# Mutations at the interface between a minibinder and a DUF5648 domain-containing protein

The starting design is a 68-residue minibinder that lays two helices against its target, a DUF5648 domain-containing protein from a Coriobacteriia bacterium.

Target sequence, possibly a single domain of the protein: MYRAYNPNSGEHFYTAHYAEVESIVAAGWQYEGEAWTAPVTSATPVYRLYSGTDHHYTTSVVERDHLVSVGWSDEGIGWYSDDNEAVGLHRLFNPNVDPNAPTNNSGSHHYTTSEVERDHLVSIGWRYEDFGWYGVR

Starting binder sequence: SEEIERRIRQEERITRRQIRQARDNYFAALIANGGDKSAPEVKAALAVWLAFQDALRAVLRRLARNLQ

Predicted structure:
């Protein structure tokens, strides 16, 4: 799985497709390398949603359906979660989002395998929302 | 002790399941209320979800202290 960073917005973007990495790097994003390894397939898809400005990633059908109902685009299955739960991706939410940005229940999310990074974000006011999905490594 | 760690980790697993269920309940409440974050059902579901997030933080702190 590939990660890219927008230095103008602070957003991180995740994809299984290197062609998407090349496209957004051409648009000024910074490639940060591989963040975790996803299985080729599993029983647990991770869906990708797009608001027109932000991406969201979830295994929850209910969360996906909510985002679609408020106008997000369903971009389909981004990758699969490891059904053996080998390495967890901690999901963190920043509640200090600009009040004008979260009208569609959008927020700043970060995903990391690092317990140190998780605990740091919590210490500065982020909400820990459990694992988002799992990688094989 | 190993018994204390085992009980804390069991509590951790239960709390993580509760968080995921509360998350889905919150988004189901939003759907049912037309996305209205001020609806009483939505506020109540959010409060439950946040409470389980706080419970997990407490469990993780207890686990960290026990492993020292």
């Amino acid at each position: 799985m590939y990660r890219a960073y927008n230095p103008n917005s602070g957003e991180h973007f995740y994809t299984a497709h290197y062609a998407e990495v090349e496209s957004i790097v051409a648009a000024g994003w910074q490639y940060e390398g591989e963040a975790w390894t996803a299985p080729v397939t599993s029983a647990t898809p991770v869906y990708r949603l797009y608001s027109g400005t932000d991406h969201h990633y979830t295994t929850s059908v209910v969360e996906r359906d909510h985002l679609v109902s408020v106008g997000w685009s369903d971009e389909g299955i981004g990758w699969y979660s490891d059904d053996n739960e080998a390495v967890g991706l901690h999901r963190l939410f920043n509640p200090n989002v600009d009040p004008n940005a979260p009208t569609n229940n959008s927020g700043s999310h970060h995903y990391t395998t690092s317990e140190v990074e998780r605990d740091h974000l919590v210490s500065i006011g982020w909400r820990y929302e459990d694992f988002g999905w799992y990688g094989v490594r | 002790s190993e018994e204390i760690e085992r009980r804390i980790r069991q509590e951790e697993r239960i709390t993580r399941r509760q968080i995921r269920q509360a998350r889905d309940n919150y988004f189901a409440a939003l759907i049912a209320n037309g996305g209205d974050k001020s609806a009483p059902e939505v506020k109540a579901a959010l409060a439950v979800w946040l409470a389980f997030q706080d419970a997990l933080r407490a469990v993780l702190r207890r686990l960290a202290r026990n492993l020292q």

Binder helix 1 runs from the strand bearing target Asp130 to the helix bearing target Val62 and His66. Binder helix 2 follows target strand residues Arg127 to Glu129 and reaches target Val122. All structures and outcomes are computed rather than measured, each effect coming from a comparison of predicted interfaces. Every mutant is made from the incumbent, the best binder design up to that point.

## Polar and nonpolar contacts along helix 1

Carrying Arg16His, the binder is predicted to be far weaker than the starting design. Binder Arg16 forms a salt bridge with target Asp130, hydrogen-bonds to target Tyr128 and rests against target Phe131, despite the like charge of target Arg118 nearby. The mutant cannot be placed with confidence, plausibly because the shorter, mostly neutral histidine lacks both the reach and the charge.

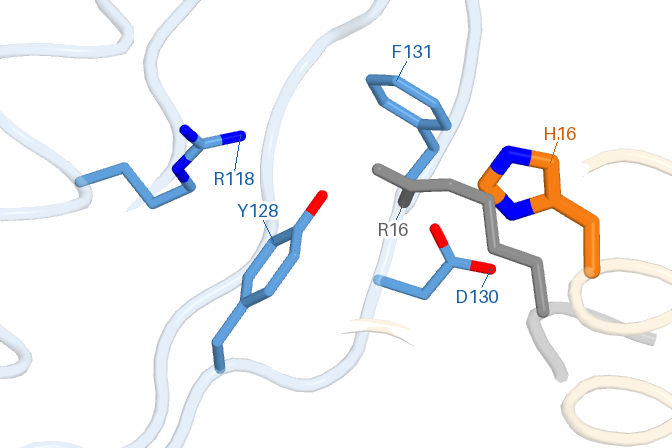
Arg16His beside target Arg118, Tyr128, Asp130 and Phe131, with the old side chain gray, the new one orange and target residues blue. Each close-up shows one of several predicted models, with close polar atoms joined by dashes; the text goes by what most predictions agree on, which may be fewer bonds.

Against this target, the Arg20Tyr mutant is modelled as a much worse binder than the incumbent. Binder Arg20, a turn beyond Arg16, also forms a salt bridge with target Asp130. A neutral ring cannot preserve that pairing and no reliable complex emerges, suggesting that Arg16 alone is not enough.

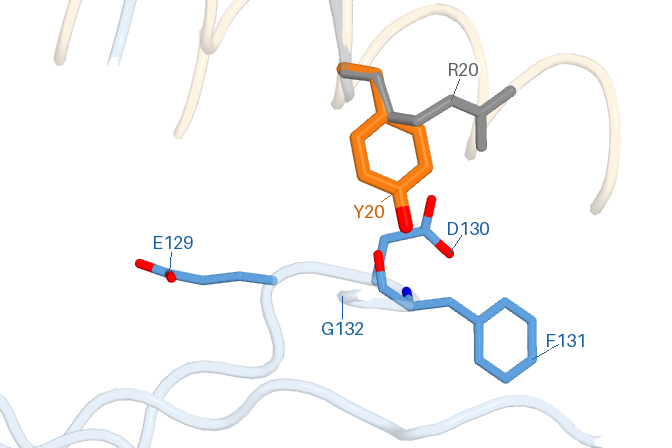
Arg20Tyr laid onto the earlier design's pose, near target Glu129, Asp130 and Phe131.

For Asp24Val/Gln53Asp, the prediction is this: binding is far worse. Binder Asp24 hydrogen-bonds to target Ser60 and touches target Val62, while Gln53 on binder helix 2 lies against target Arg127 and hydrogen-bonds to it. Valine has no polar group, and aspartate is shorter than glutamine. The mutant's placement is uncertain, and either mutation or both could be responsible.

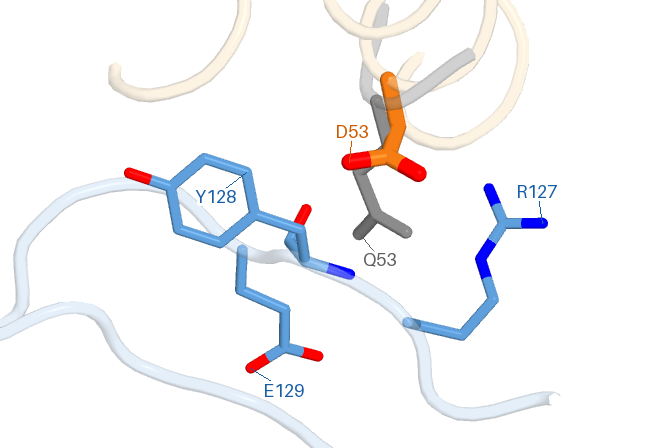
The Gln53Asp mutation laid onto the earlier design's pose, near target Arg127, Tyr128 and Glu129.

With Ile19Val/Leu30Met, the binder is expected to be stronger than the incumbent. Binder Ile19 touches target Asp130, whereas the smaller Val19 meets both target Glu129 and Asp130. Binder Met30 leans on target His66 as the leucine does, and binder Leu56 gains contact with target Asp130. The helices may settle more closely onto the strand, although this comparison cannot apportion the credit. Both mutations are carried forward.

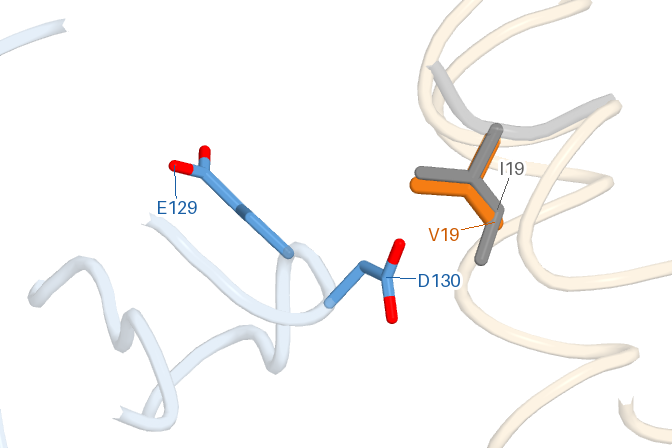
The Ile19Val mutation beside target Glu129 and Asp130.

The Phe27Ala mutant is computed to be a better binder than the incumbent. Binder Phe27 sits against Val62, Glu63 and His66 of the target helix, and alanine keeps these neighbours with only a methyl group. Binder Arg23 now also reaches target Glu63, so the bulky ring may hold the two helices apart. Ala27 joins the incumbent.

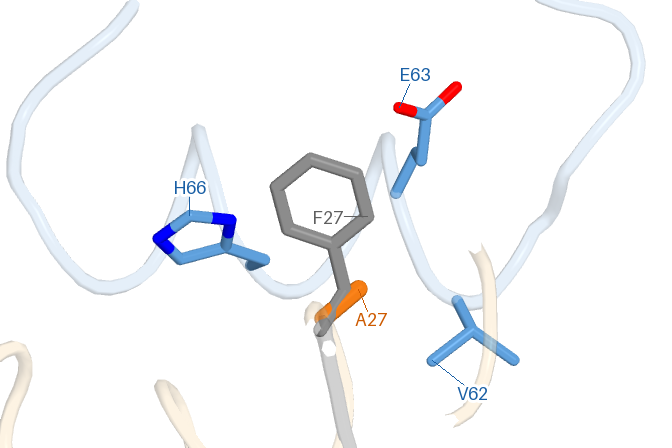
Phe27Ala facing target Val62, Glu63 and His66.

## Contacts with the target strand and His66

For Leu56Val, the modelled result is much weaker binding. Leu56, on binder helix 2, nestles against target Tyr128 and Asp130, whereas the mutant has no dependable position on the target. Valine is still hydrophobic, but it is shorter and less favorable in a helix, and probably fails to fill the same space.

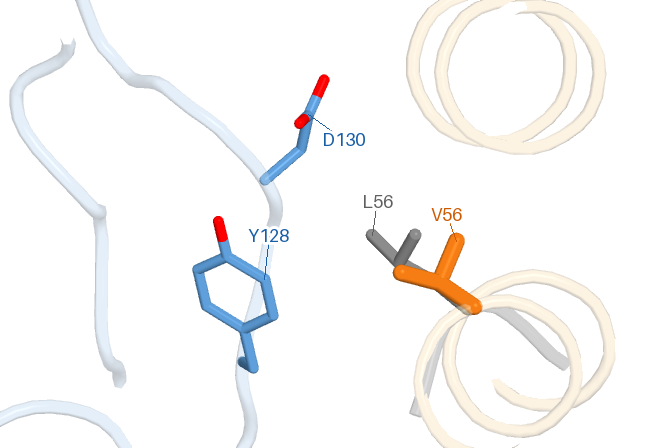
Leu56Val laid onto the earlier design's pose, beside target Tyr128 and Asp130.

Carrying the reversion Met30Leu, the binder is predicted to be about as strong as the incumbent. Either side chain lies against target His66, though binder Ala27 loses its own contact with that histidine in the mutant. This hints that Val19 matters more to the earlier gain, with the caveat that position 27 has since changed. Met30 is retained.

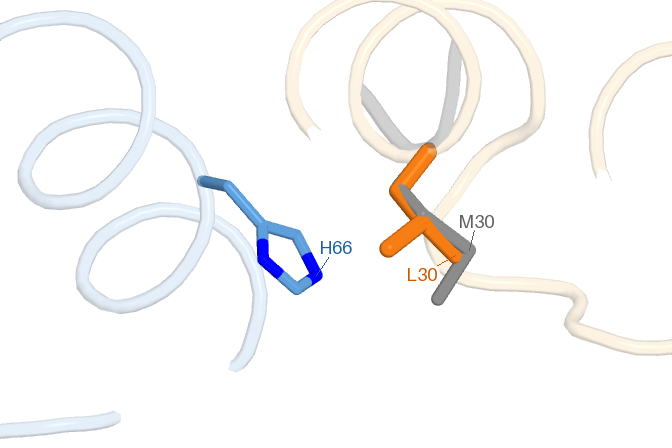
Met30Leu beside target His66.

The Leu56Pro mutant is expected to be a far worse binder than the incumbent. No credible complex replaces the one in which binder Leu56 meets target Tyr128 and Asp130. Like valine, proline lacks leucine's reach, and its missing backbone amide hydrogen may also disrupt helix 2.

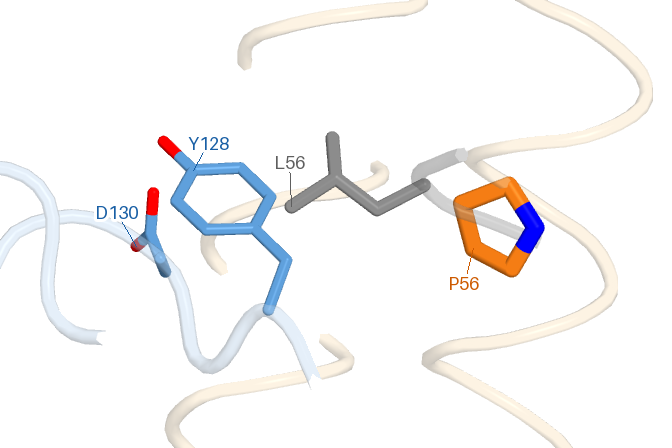
Leu56Pro laid onto the earlier design's pose, beside target Tyr128 and Asp130.

For Arg16Val, the prediction is a large loss of binding. Valine can reproduce neither the arginine's salt bridge to target Asp130 nor its side-chain hydrogen bonding near target Tyr128, and the binding mode is left unresolved. Together with the histidine mutant, this points to a need for a long, positively charged side chain.

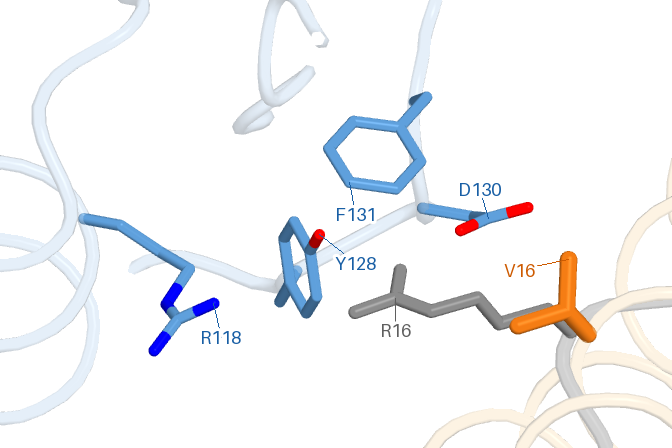
Arg16Val laid onto the earlier design's pose, among target Arg118, Tyr128, Asp130 and Phe131.

With Asp54Glu, the binder is modelled as about equal in strength to the incumbent. Binder Asp54 forms a salt bridge with target Arg127, but the longer glutamate makes no persistent target contact. Binder Gln53 also loses its hold on that arginine, and binder Leu50 exchanges a backbone hydrogen bond to it for simple packing. The exact polar network thus seems dispensable, at least while the negative charge remains. The incumbent keeps Asp54.

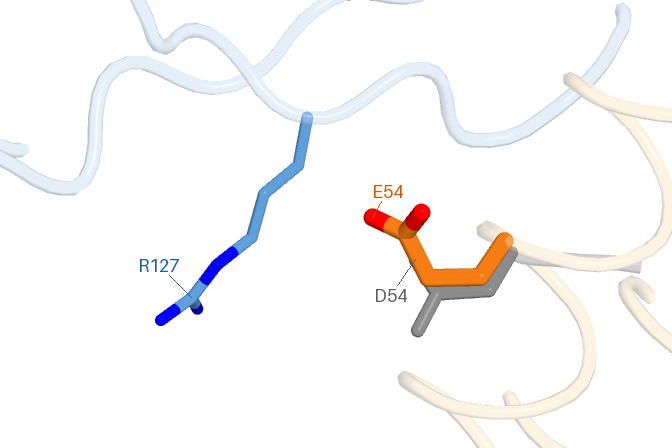
Asp54Glu beside target Arg127.

## The surfaces around target Tyr128 and Val62

Against this target, the Leu60Lys mutant is computed to be a much poorer binder than the incumbent. Binder Leu60 rests on target Tyr128, and the mutant cannot be positioned reliably. Lysine would bring a charge into this nonpolar contact, close to the likewise positive target Arg118, which may explain the loss.

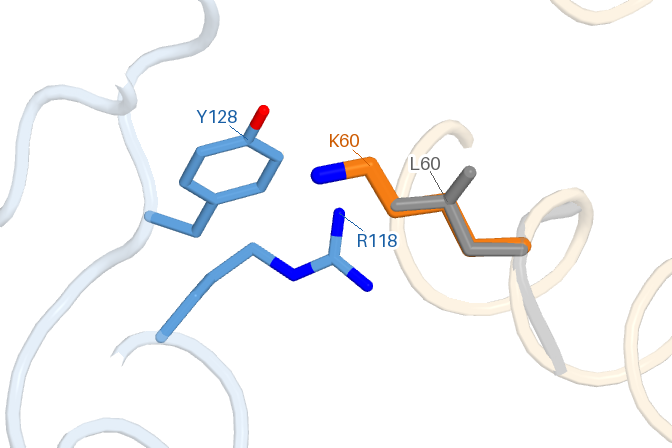
Leu60Lys laid onto the earlier design's pose, near target Arg118 and Tyr128.

For Ala27Asp, the expected result is far weaker binding. Binder Ala27 fits against target Val62, Glu63 and His66, but aspartate yields no well-defined complex. Its carboxylate would probably be partly buried beside the acidic target Glu63. Since even phenylalanine is accommodated here, charge is a likelier cause than size.

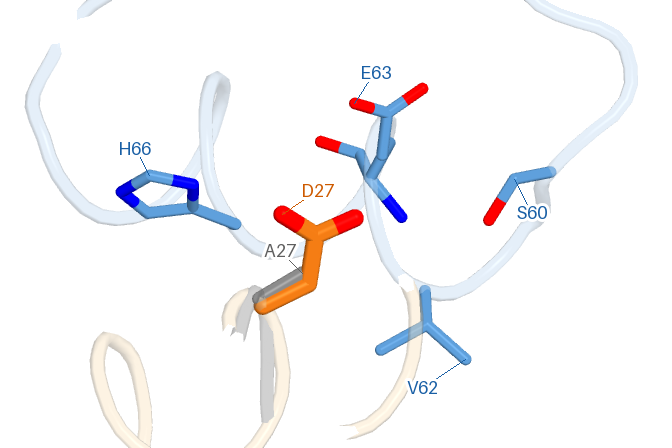
Ala27Asp laid onto the earlier design's pose, near target Ser60, Val62, Glu63 and His66.

Carrying Leu56Lys, the binder is predicted to be much weaker than the incumbent. Binder Leu56 adjoins target Asp130 as well as target Tyr128, so lysine might in principle form a salt bridge, yet no convincing arrangement appears. With the valine and proline results, this suggests that the site depends on leucine's particular nonpolar shape.

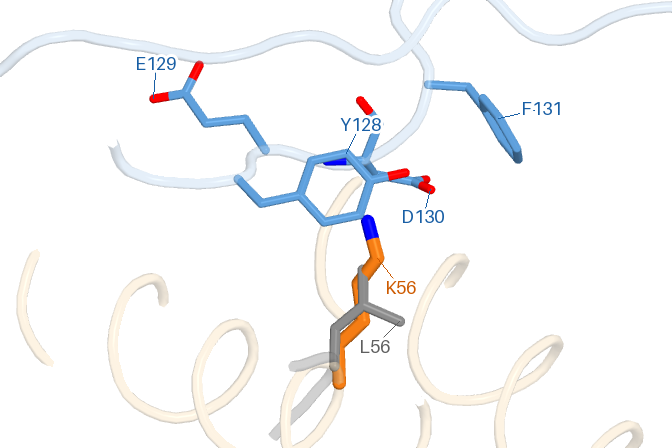
Leu56Lys laid onto the earlier design's pose, along target Tyr128, Glu129, Asp130 and Phe131.

The Asp24Met mutant is modelled as a far worse binder than the incumbent. Methionine could replace the aspartate's contact with target Val62 but hardly its hydrogen bond to target Ser60, and the complex becomes uncertain. That bond may help fix helix 1 in place. The earlier mutant containing Asp24Val is consistent with this reading, though it also changes position 53.

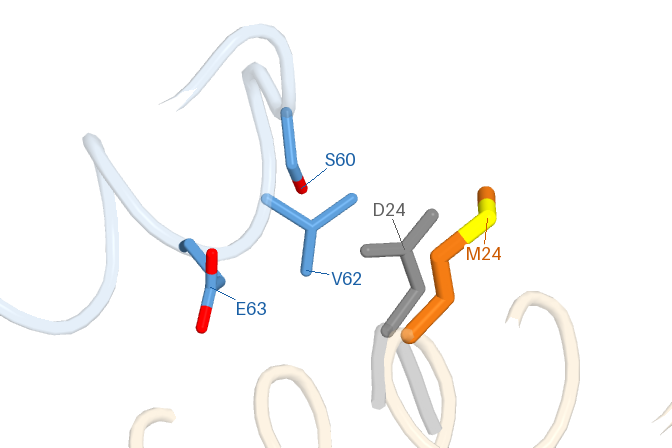
Asp24Met laid onto the earlier design's pose, near target Ser60, Val62 and Glu63.

## Contacts and neighbouring positions on both helices

For Asp54Met, the computed outcome is a steep fall in binding. The mutation removes the carboxylate that pairs with target Arg127, and no trustworthy placement remains. Because glutamate is tolerated without a steady salt bridge, the important feature may be a negative, polar side chain near that arginine more than the bridge itself.

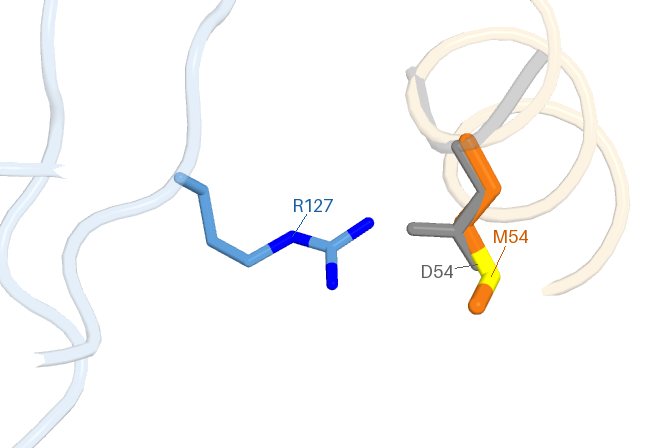
Asp54Met laid onto the earlier design's pose, beside target Arg127.

With Ala28Pro, the binder is expected to be far weaker than the incumbent. Binder Ala28 only grazes target Val62, so its contacts do not explain why the mutant lacks a clear binding mode. More likely, proline distorts helix 1 amid binder residues 24, 27 and 31, which all face the target helix.

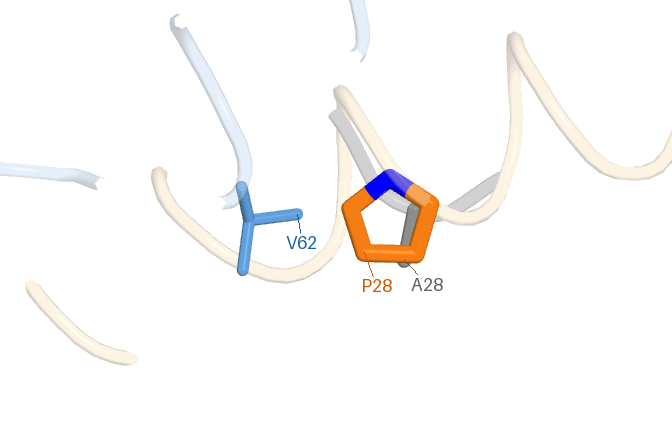
Ala28Pro laid onto the earlier design's pose, near target Val62.

Against this target, the Arg57Met mutant is predicted to be a better binder than the incumbent. In the incumbent, binder Arg57 touches target Val122 but holds its positive charge near target Arg127. Methionine keeps the valine contact and adds one with target Tyr128. Relief of repulsion and fuller nonpolar packing probably both contribute. Met57 is carried forward.

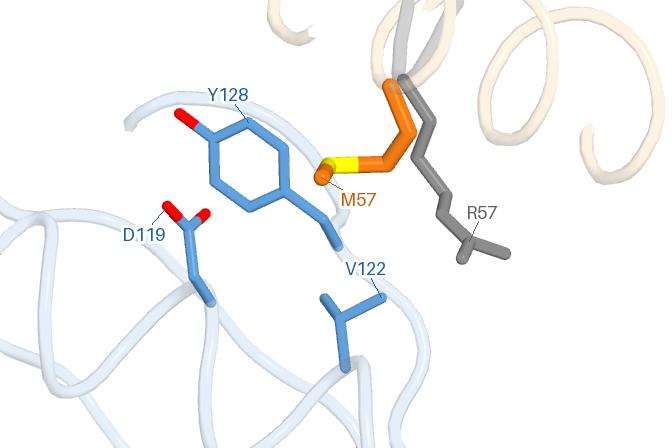
Arg57Met among target Asp119, Val122 and Tyr128.

For Arg16His/Trp49Leu, the prediction is much worse binding. The mutant gives up the arginine that bonds to target Tyr128 and Asp130, along with the indole ring that lies against target Glu129, and its position is poorly defined. Arg16His alone is very damaging in the starting design, so nothing separate can be concluded about Trp49Leu. Neither mutation is kept.

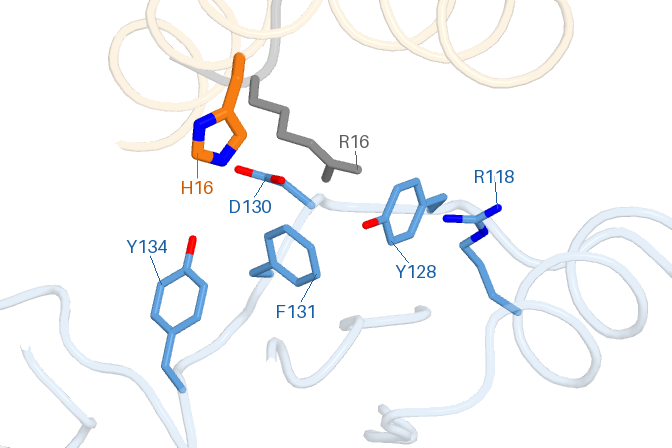
The Arg16His mutation laid onto the earlier design's pose, among target Arg118, Tyr128, Asp130, Phe131 and Tyr134.

## The interface as a whole

The best design is Ile19Val/Phe27Ala/Leu30Met/Arg57Met. It is predicted to bind far better than the starting design, and its interface is modelled with confidence.

Final binder sequence: SEEIERRIRQEERITRRQVRQARDNYAAAMIANGGDKSAPEVKAALAVWLAFQDALMAVLRRLARNLQ

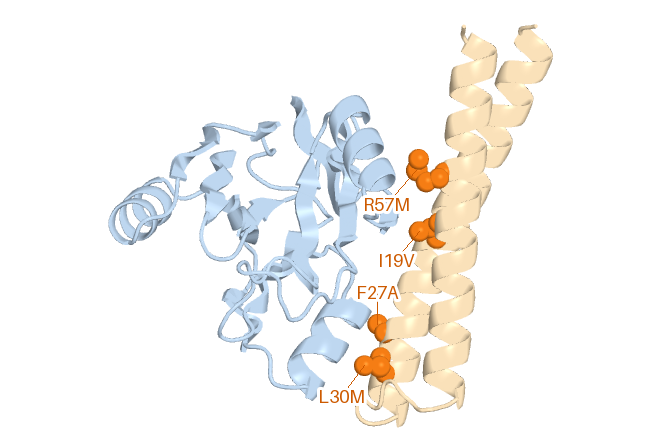
The whole final complex, with the target pale blue, the binder pale orange and the side chains that differ from the start as orange spheres.

The predictions favor a binder that meets the target's polar groups with matching partners: arginines at binder positions 16 and 20 for target Asp130, aspartate at 24 for target Ser60, and either acidic residue at 54 near target Arg127. Over target Tyr128 and Val122 they favor nonpolar side chains, with leucine at binder positions 56 and 60 and methionine at 57. Against the target helix, they prefer a small, neutral alanine at binder position 27 and accept methionine or leucine at 30. Valine appears to suit position 19, although it is never tested alone.

The changes to avoid, on these predictions, are removing the charge at binder positions 16, 20, 24 or 54, placing an acid at 27 or a positive charge at 56, 57 or 60, shortening Leu56, and putting proline into the stretch of either helix that faces the target.